# Mutating a minibinder against a molybdopterin synthase sulfur carrier subunit

The target is the molybdopterin synthase sulfur carrier subunit from a Hyphomonadaceae bacterium.

Target sequence: MAQFNVEIELYGAFRDFQQSGNIMLRLPIGANLAAIKAEFIAALKSHDPEFDSEALVEVSAFADDCTILGANYSLAGDAKLAILPPVNGG

Starting binder sequence: MKRLDAFSSEEWLQEVVAILVRQALKNAKNDDDFEQKIRDAFSKLDGQFPFISDEDRKEFEAMIEEIVEEYRASQ

Computed backbone of the complex, before any changes:
């Protein structure tokens, strides 16, 4: 099964993790947003074991060069995505 | 204390606008399409978040009008 690099640009409150650079994920062909979110959460916990804002990731939007990603997104190659949390995350 | 609750709505709007402008700059065919792409993308984003306040929507509109005016002047 093909694996792709997914680079996550950090926006809003997620900028707190920016000292490690953008977050790099490995995901298989056909990965949906749920899979991307799960892998992103795992990566954040790797950088900060006390990370406890999984719910914020679940409600965040993802964007690529073209559009705001929707529920029908399916990973088909290497991607660079921005994660944007809702306004006023606290 | 984590910084997750320190992000202002003004900073949020600036980042949103930057993302939408980047998408429109890459994909727009003309001035009218540039504006339409930004507005369509904001509508998609608005539909995914719990809510965007009327105050935030007014600020978005003011920012986009200024950006679109500058874009048209540069064409």

Every structure and binding outcome here was computed rather than measured.

## K2Y + I19W + D56R

K2Y + I19W + D56R was predicted to bind far worse than the starting design, with no reliable pose. The binder's Lys2 and Asp56 had only grazed the target, while Ile19, in helix 1, had packed against target Tyr11. Tryptophan may have been too bulky there, though its effect was not isolated.

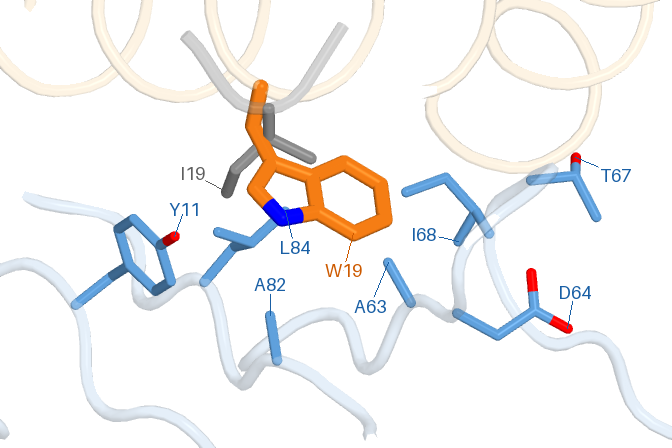
I19W near target Tyr11, Ala82 and Leu84, with the old side chain gray, the new one orange and target residues blue. These views use one predicted model apiece and draw its polar contacts as dashes; only those that persist from model to model count as bonds in the text.

## R3F + P50F

R3F + P50F left predicted binding about the same. Both new loop phenylalanines found hydrophobic partners: Phe3 met target Ala13 and Leu56, while Phe50 met Ala61 and the Leu84–Val87 stretch. However, the pose shifted and binder Arg22 lost its salt bridge to target Glu9, perhaps offsetting the added packing. Neither mutation was kept.

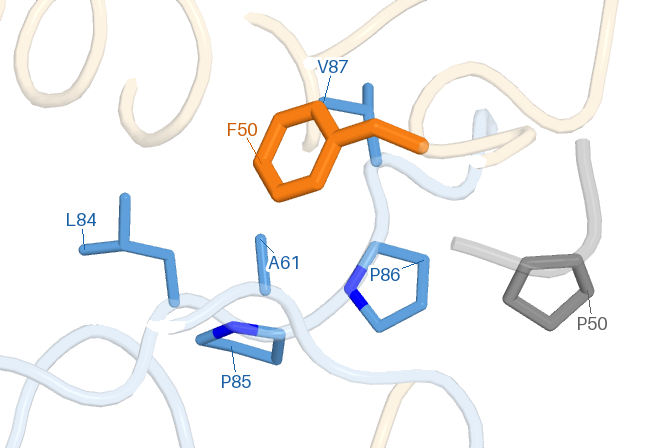
P50F beside target Ala61 and Leu84–Val87, with the old binder laid onto the new pose.

## R3V + R22E + K26E

R3V + R22E + K26E brought a large predicted loss, and the binder could not be placed with confidence. Its Arg3 had been peripheral, but Arg22 and Lys26, in helix 1, had formed salt bridges with target Glu9 and Asp65. Reversing their charges probably turned attraction into repulsion.

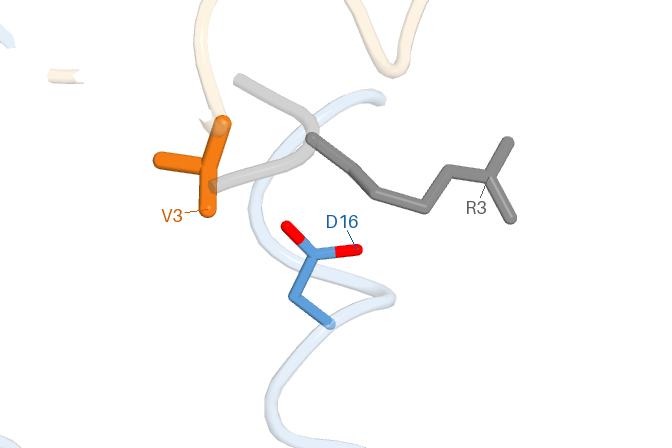
R3V near target Asp16, with the variant laid onto the earlier pose.

## R22E + N27K + D56N

R22E + N27K + D56N was predicted to destabilize the complex severely, leaving its geometry uncertain. Binder position 22 again lost the positive charge that complemented target Glu9. Replacing Asn27, which had hydrogen-bonded to the backbone of target Asp65, may also have contributed.

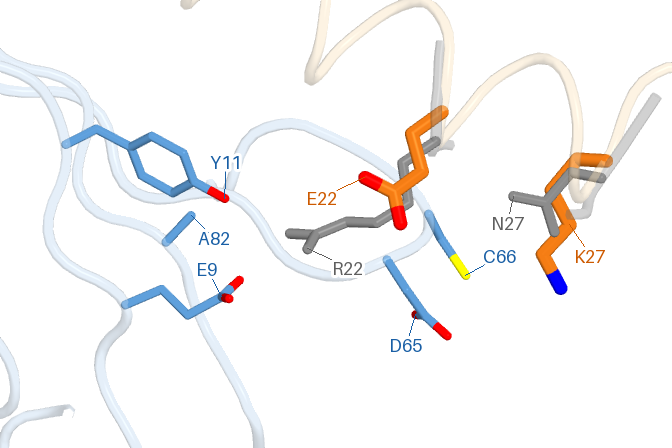
N27K and R22E near target Glu9, Asp65 and Cys66.

## W12E + Q48M + F49L

W12E + Q48M + F49L was predicted to weaken binding greatly, and no dependable pose emerged. The binder's Trp12 and Phe49 had packed around target Pro86, and Gln48 had hydrogen-bonded to the backbone of target Leu69. Glutamate suits a nonpolar patch poorly and methionine lacks glutamine's amide, but the individual costs could not be separated.

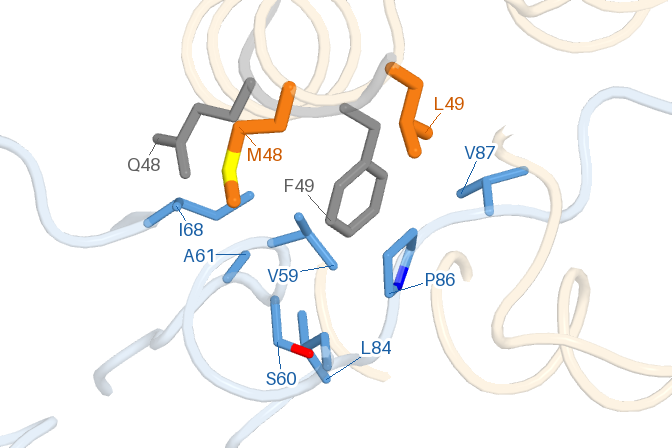
F49L and Q48M near target Ser60, Ala61, Ile68 and Pro86.

## W12Y + K44S

Predicted binding held roughly steady with W12Y + K44S, so the start remained the running best. Like tryptophan, the binder's Tyr12 hydrogen-bonded to the backbone of target Pro85 and packed nearby. Ser44, in helix 2, still touched target Ile68 but lost lysine's hydrogen bond to Thr67. The pose shifted, and the salt bridge to target Glu9 disappeared.

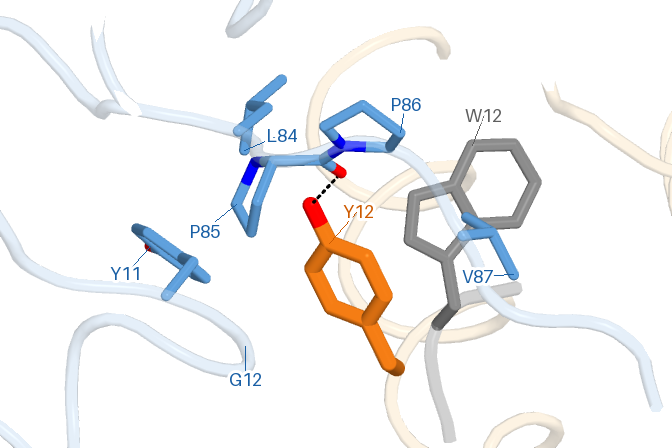
W12Y beside target Tyr11, Gly12, Pro85 and Val87.

## W12F

On its own, W12F produced a large predicted loss and no trustworthy pose. Phenylalanine cannot make the side-chain hydrogen bond that tryptophan and tyrosine offered target Pro85, which may have mattered in this starting sequence.

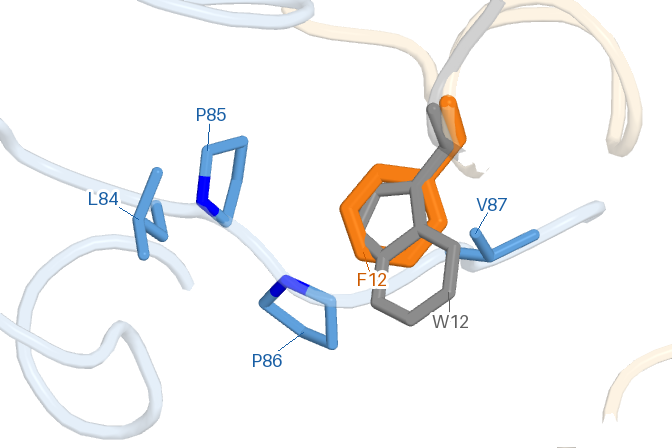
W12F near target Leu84, Pro85, Pro86 and Val87.

## R3F + E15D

R3F + E15D was predicted to strengthen binding and became the running best. The binder's Phe3 made no lasting contact. Asp15, in helix 1, kept glutamate's packing on target Tyr11, hydrogen bond to the Gly12 backbone and salt bridge to Arg15. Binder Glu11 now paired with that arginine too. The shorter acid may have made room for it, although E15D was not tested alone.

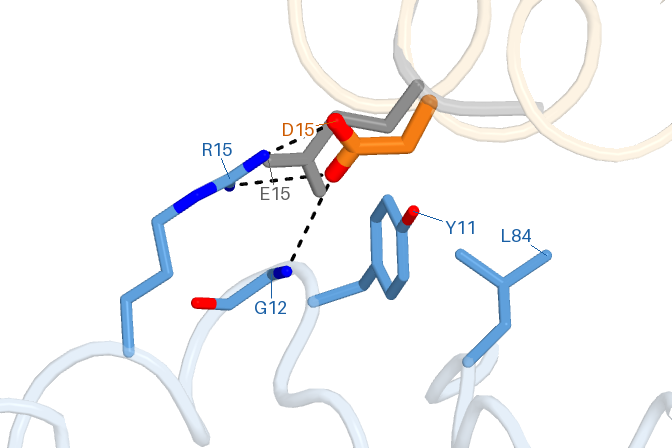
E15D beside target Tyr11, Gly12 and Arg15.

## E11Y + I19V + N27H

E11Y + I19V + N27H was predicted to bind worse than the running best. In a shifted pose, the binder's Tyr11 gave up the salt bridge to target Arg15, and the smaller Val19 no longer reached target Ala82. His27 kept the hydrogen bond to the target's Asp65 backbone and added packing on Cys66, apparently too little to compensate.

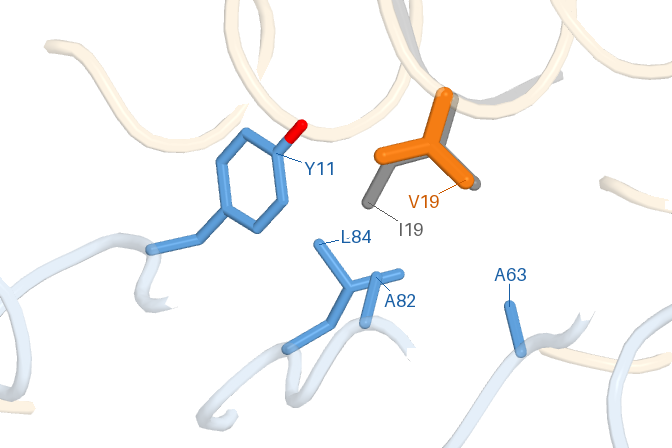
I19V near target Tyr11, Ala82 and Leu84.

## I19G + N27D

A steep predicted loss followed I19G + N27D, with no convincing placement of the binder. Glycine removed the side chain that had packed on target Tyr11, Ala82 and Leu84, and it tends to loosen helices. Aspartate, meanwhile, put a negative charge near target Asp65 and lacked asparagine's hydrogen-bond donor.

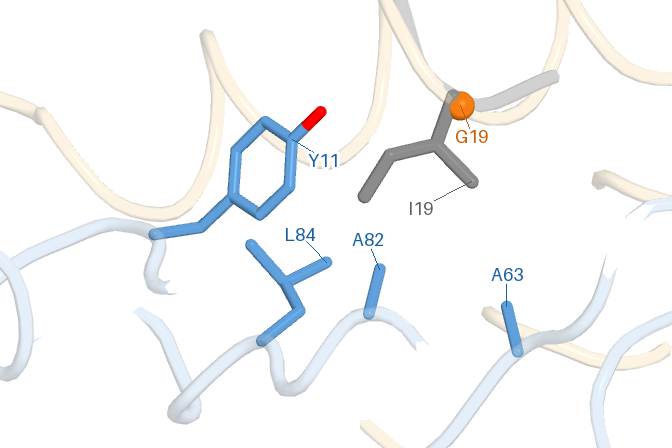
I19G near target Tyr11, Ala82 and Leu84, with the variant laid onto the earlier pose.

## L20H + R22K

L20H + R22K was predicted to weaken binding sharply, leaving the pose unresolved. Binder Leu20 had only brushed target Ile68, and lysine preserved the positive charge facing target Glu9, so the contacts offer no clear explanation. Histidine might have disturbed the binder's own packing.

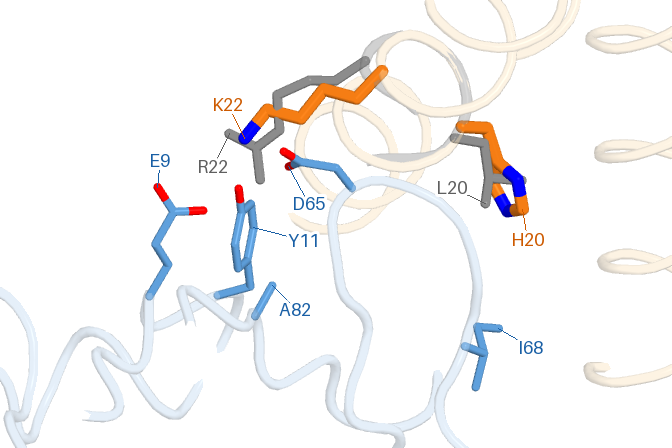
R22K and L20H near target Glu9, Asp65 and Ile68.

## E11D + W12F

E11D + W12F made little predicted difference and was not carried forward. The binder's Asp11 lost the salt bridge to target Arg15, while Phe12 packed on target Leu84, Pro86 and Val87 without hydrogen-bonding to Pro85. That bond was evidently dispensable here, suggesting that the cost of W12F depended on the surrounding sequence.

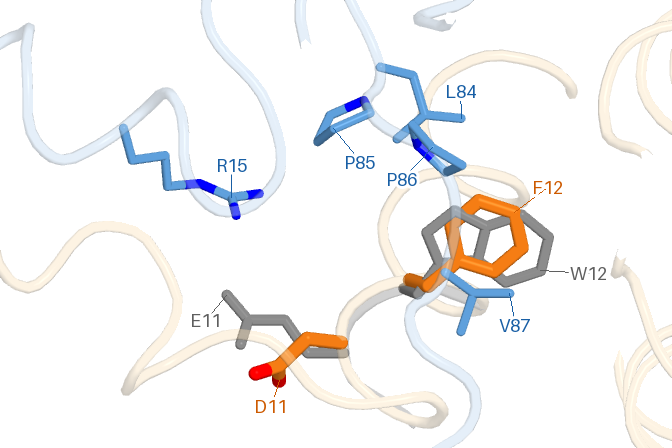
W12F and E11D near target Arg15 and Leu84–Val87.

## Q23H

Q23H alone was predicted to destabilize the complex badly, and no credible pose remained. The binder's Gln23, in helix 1, had hydrogen-bonded to the backbones of target Asp64 and Thr67 while packing along that loop. A rigid histidine ring probably could not match the flexible amide's geometry.

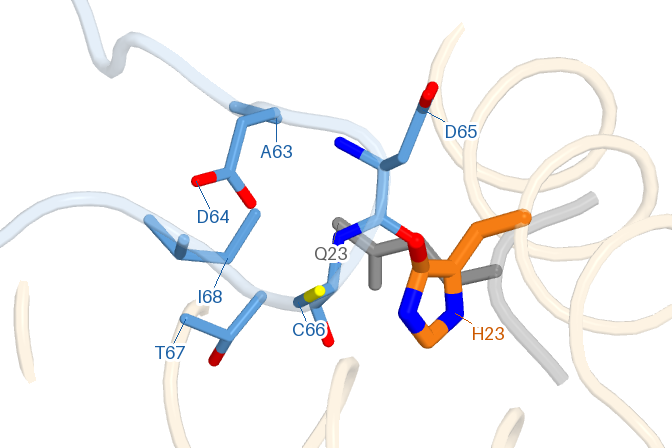
Q23H beside the target loop from Asp64 to Ile68.

## F51I

With F51I, predicted binding was essentially unchanged, and the running best stayed. This binder loop position went from skimming target Val87 to making no persistent contact. Elsewhere, the binder's N-terminal loop gained contacts while its Glu11 lost the salt bridge to target Arg15.

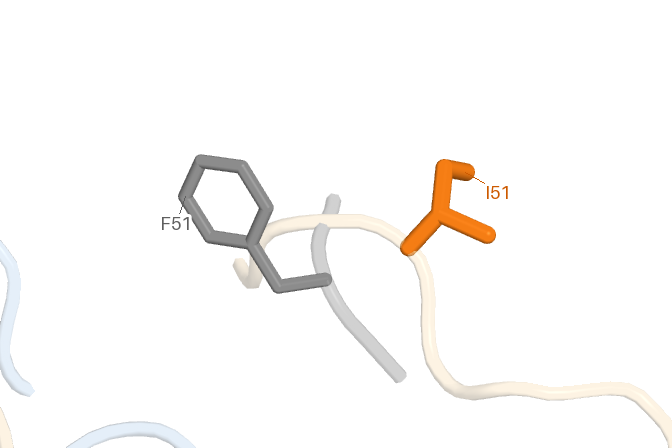
F51I, with no target residue close enough to be drawn.

## F49L

F49L by itself gave a large predicted gain and joined R3F + E15D in the running best. Leucine, in the binder loop after helix 2, kept the packing on target Ser60, Ala61 and Pro86 but gave up Leu84 and Pro85. Neighboring binder Pro50 now reached Pro86, so the smaller side chain may have let the loop settle more comfortably. In hindsight, W12E and Q48M were likelier causes of the earlier loss involving F49L, though the background differed.

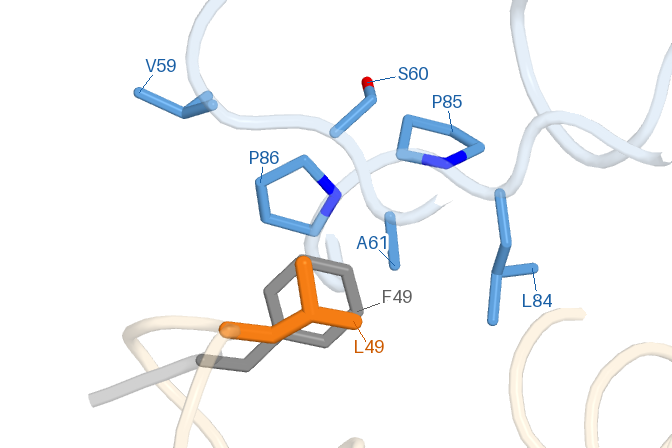
F49L beside target Ser60, Ala61 and Pro86.

## L20N + Q23N

L20N + Q23N was predicted to bind far worse, with no well-defined complex. Asparagine kept the amide at binder position 23 but may have been too short to reach the backbones of target Asp64 and Thr67. Making binder Leu20 polar could have added to the loss.

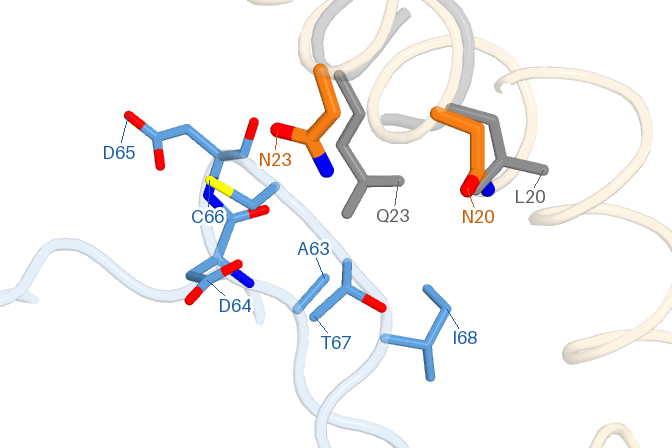
Q23N and L20N near target Asp64–Ile68, with the variant laid onto the earlier pose.

## Q48E

Q48E was predicted to weaken binding. The binder's Gln48, in helix 2, had hydrogen-bonded to the backbone of target Leu69, whereas glutamate made only glancing contacts. The two are similar in size, which points to the lost amide donor or the added charge as the cause.

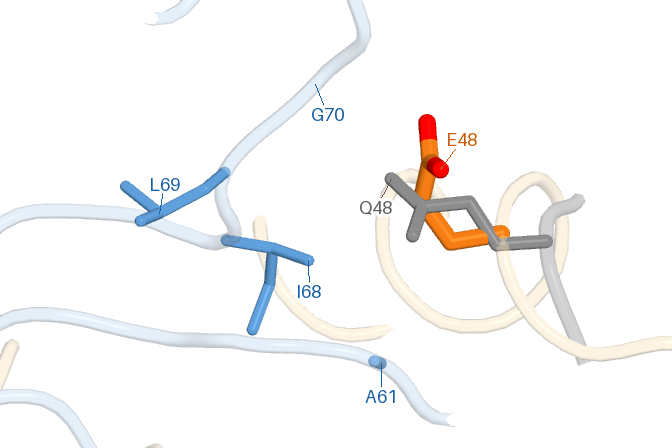
Q48E near target Ile68, Leu69 and Gly70.

## L4A + F7Y + D56N

L4A + F7Y + D56N was predicted to stabilize the complex and became the running best. The binder's Tyr7, in the N-terminal loop, kept phenylalanine's packing on target Gly12 and backbone hydrogen bond to Asn88, and added packing on Leu84 and Pro85. Ala4 and Asn56 stayed peripheral, and binder Asp15 lost its hydrogen bond to target Gly12. Tyrosine's wider reach plausibly helped, but it was never isolated.

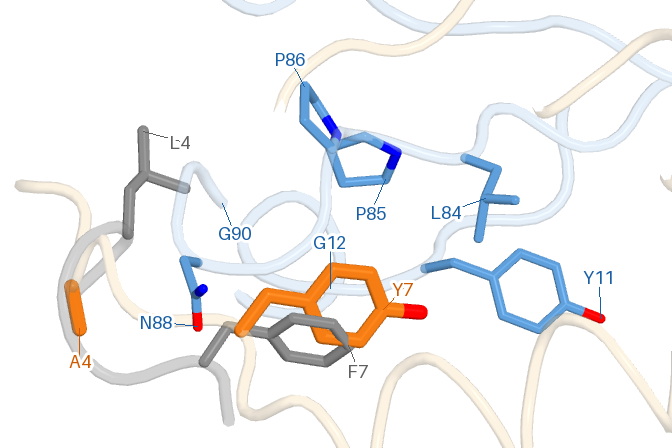
F7Y and L4A near target Gly12, Leu84, Pro85 and Asn88.

## The final design

The overall best carried R3F + L4A + F7Y + E15D + F49L + D56N. It had a confidently modelled interface and was predicted to bind far better than the start.

Final binder sequence: MKFADAYSSEEWLQDVVAILVRQALKNAKNDDDFEQKIRDAFSKLDGQLPFISDENRKEFEAMIEEIVEEYRASQ

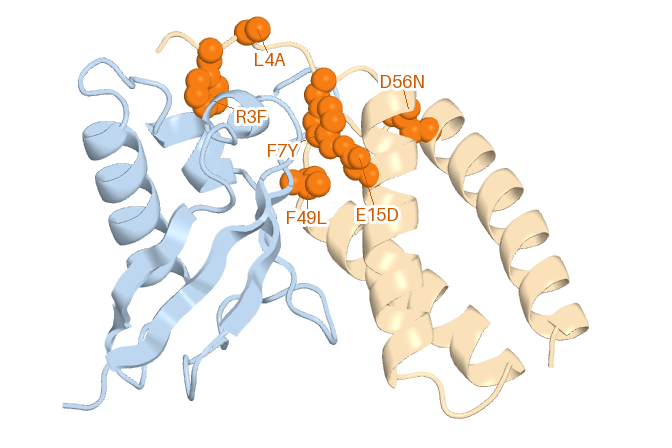
The final complex, with the target pale blue, the binder pale orange and side chains that differ from the start as orange spheres.

## What this target wants from a binder

The predictions favored nonpolar packing around the target's Tyr11 and Leu84–Val87. The binder supplied it with aromatics at positions 7 and 12 and medium-sized aliphatics at 16, 19 and 45. Tryptophan was the safest choice at 12, although other rings were tolerated in some sequences. At 49, facing target Ser60, Ala61 and Pro86, leucine in place of phenylalanine was the clearest single predicted gain.

Along the target's Asp64–Leu69 loop, the predictions favored amides that hydrogen-bond to the backbone: glutamine at binder positions 23 and 48, with Asn27 alongside. They also favored complementary charges, with binder Glu11 and Asp15 facing target Arg15, binder Arg22 facing target Glu9, and binder Lys26 facing target Asp65.

The clearest changes to avoid were histidine at binder position 23 and glutamate at 48. Acids at 12, 22, 26 or 27, tryptophan or glycine at 19, and polar residues at 20 also accompanied large predicted losses, though only in combination with other mutations.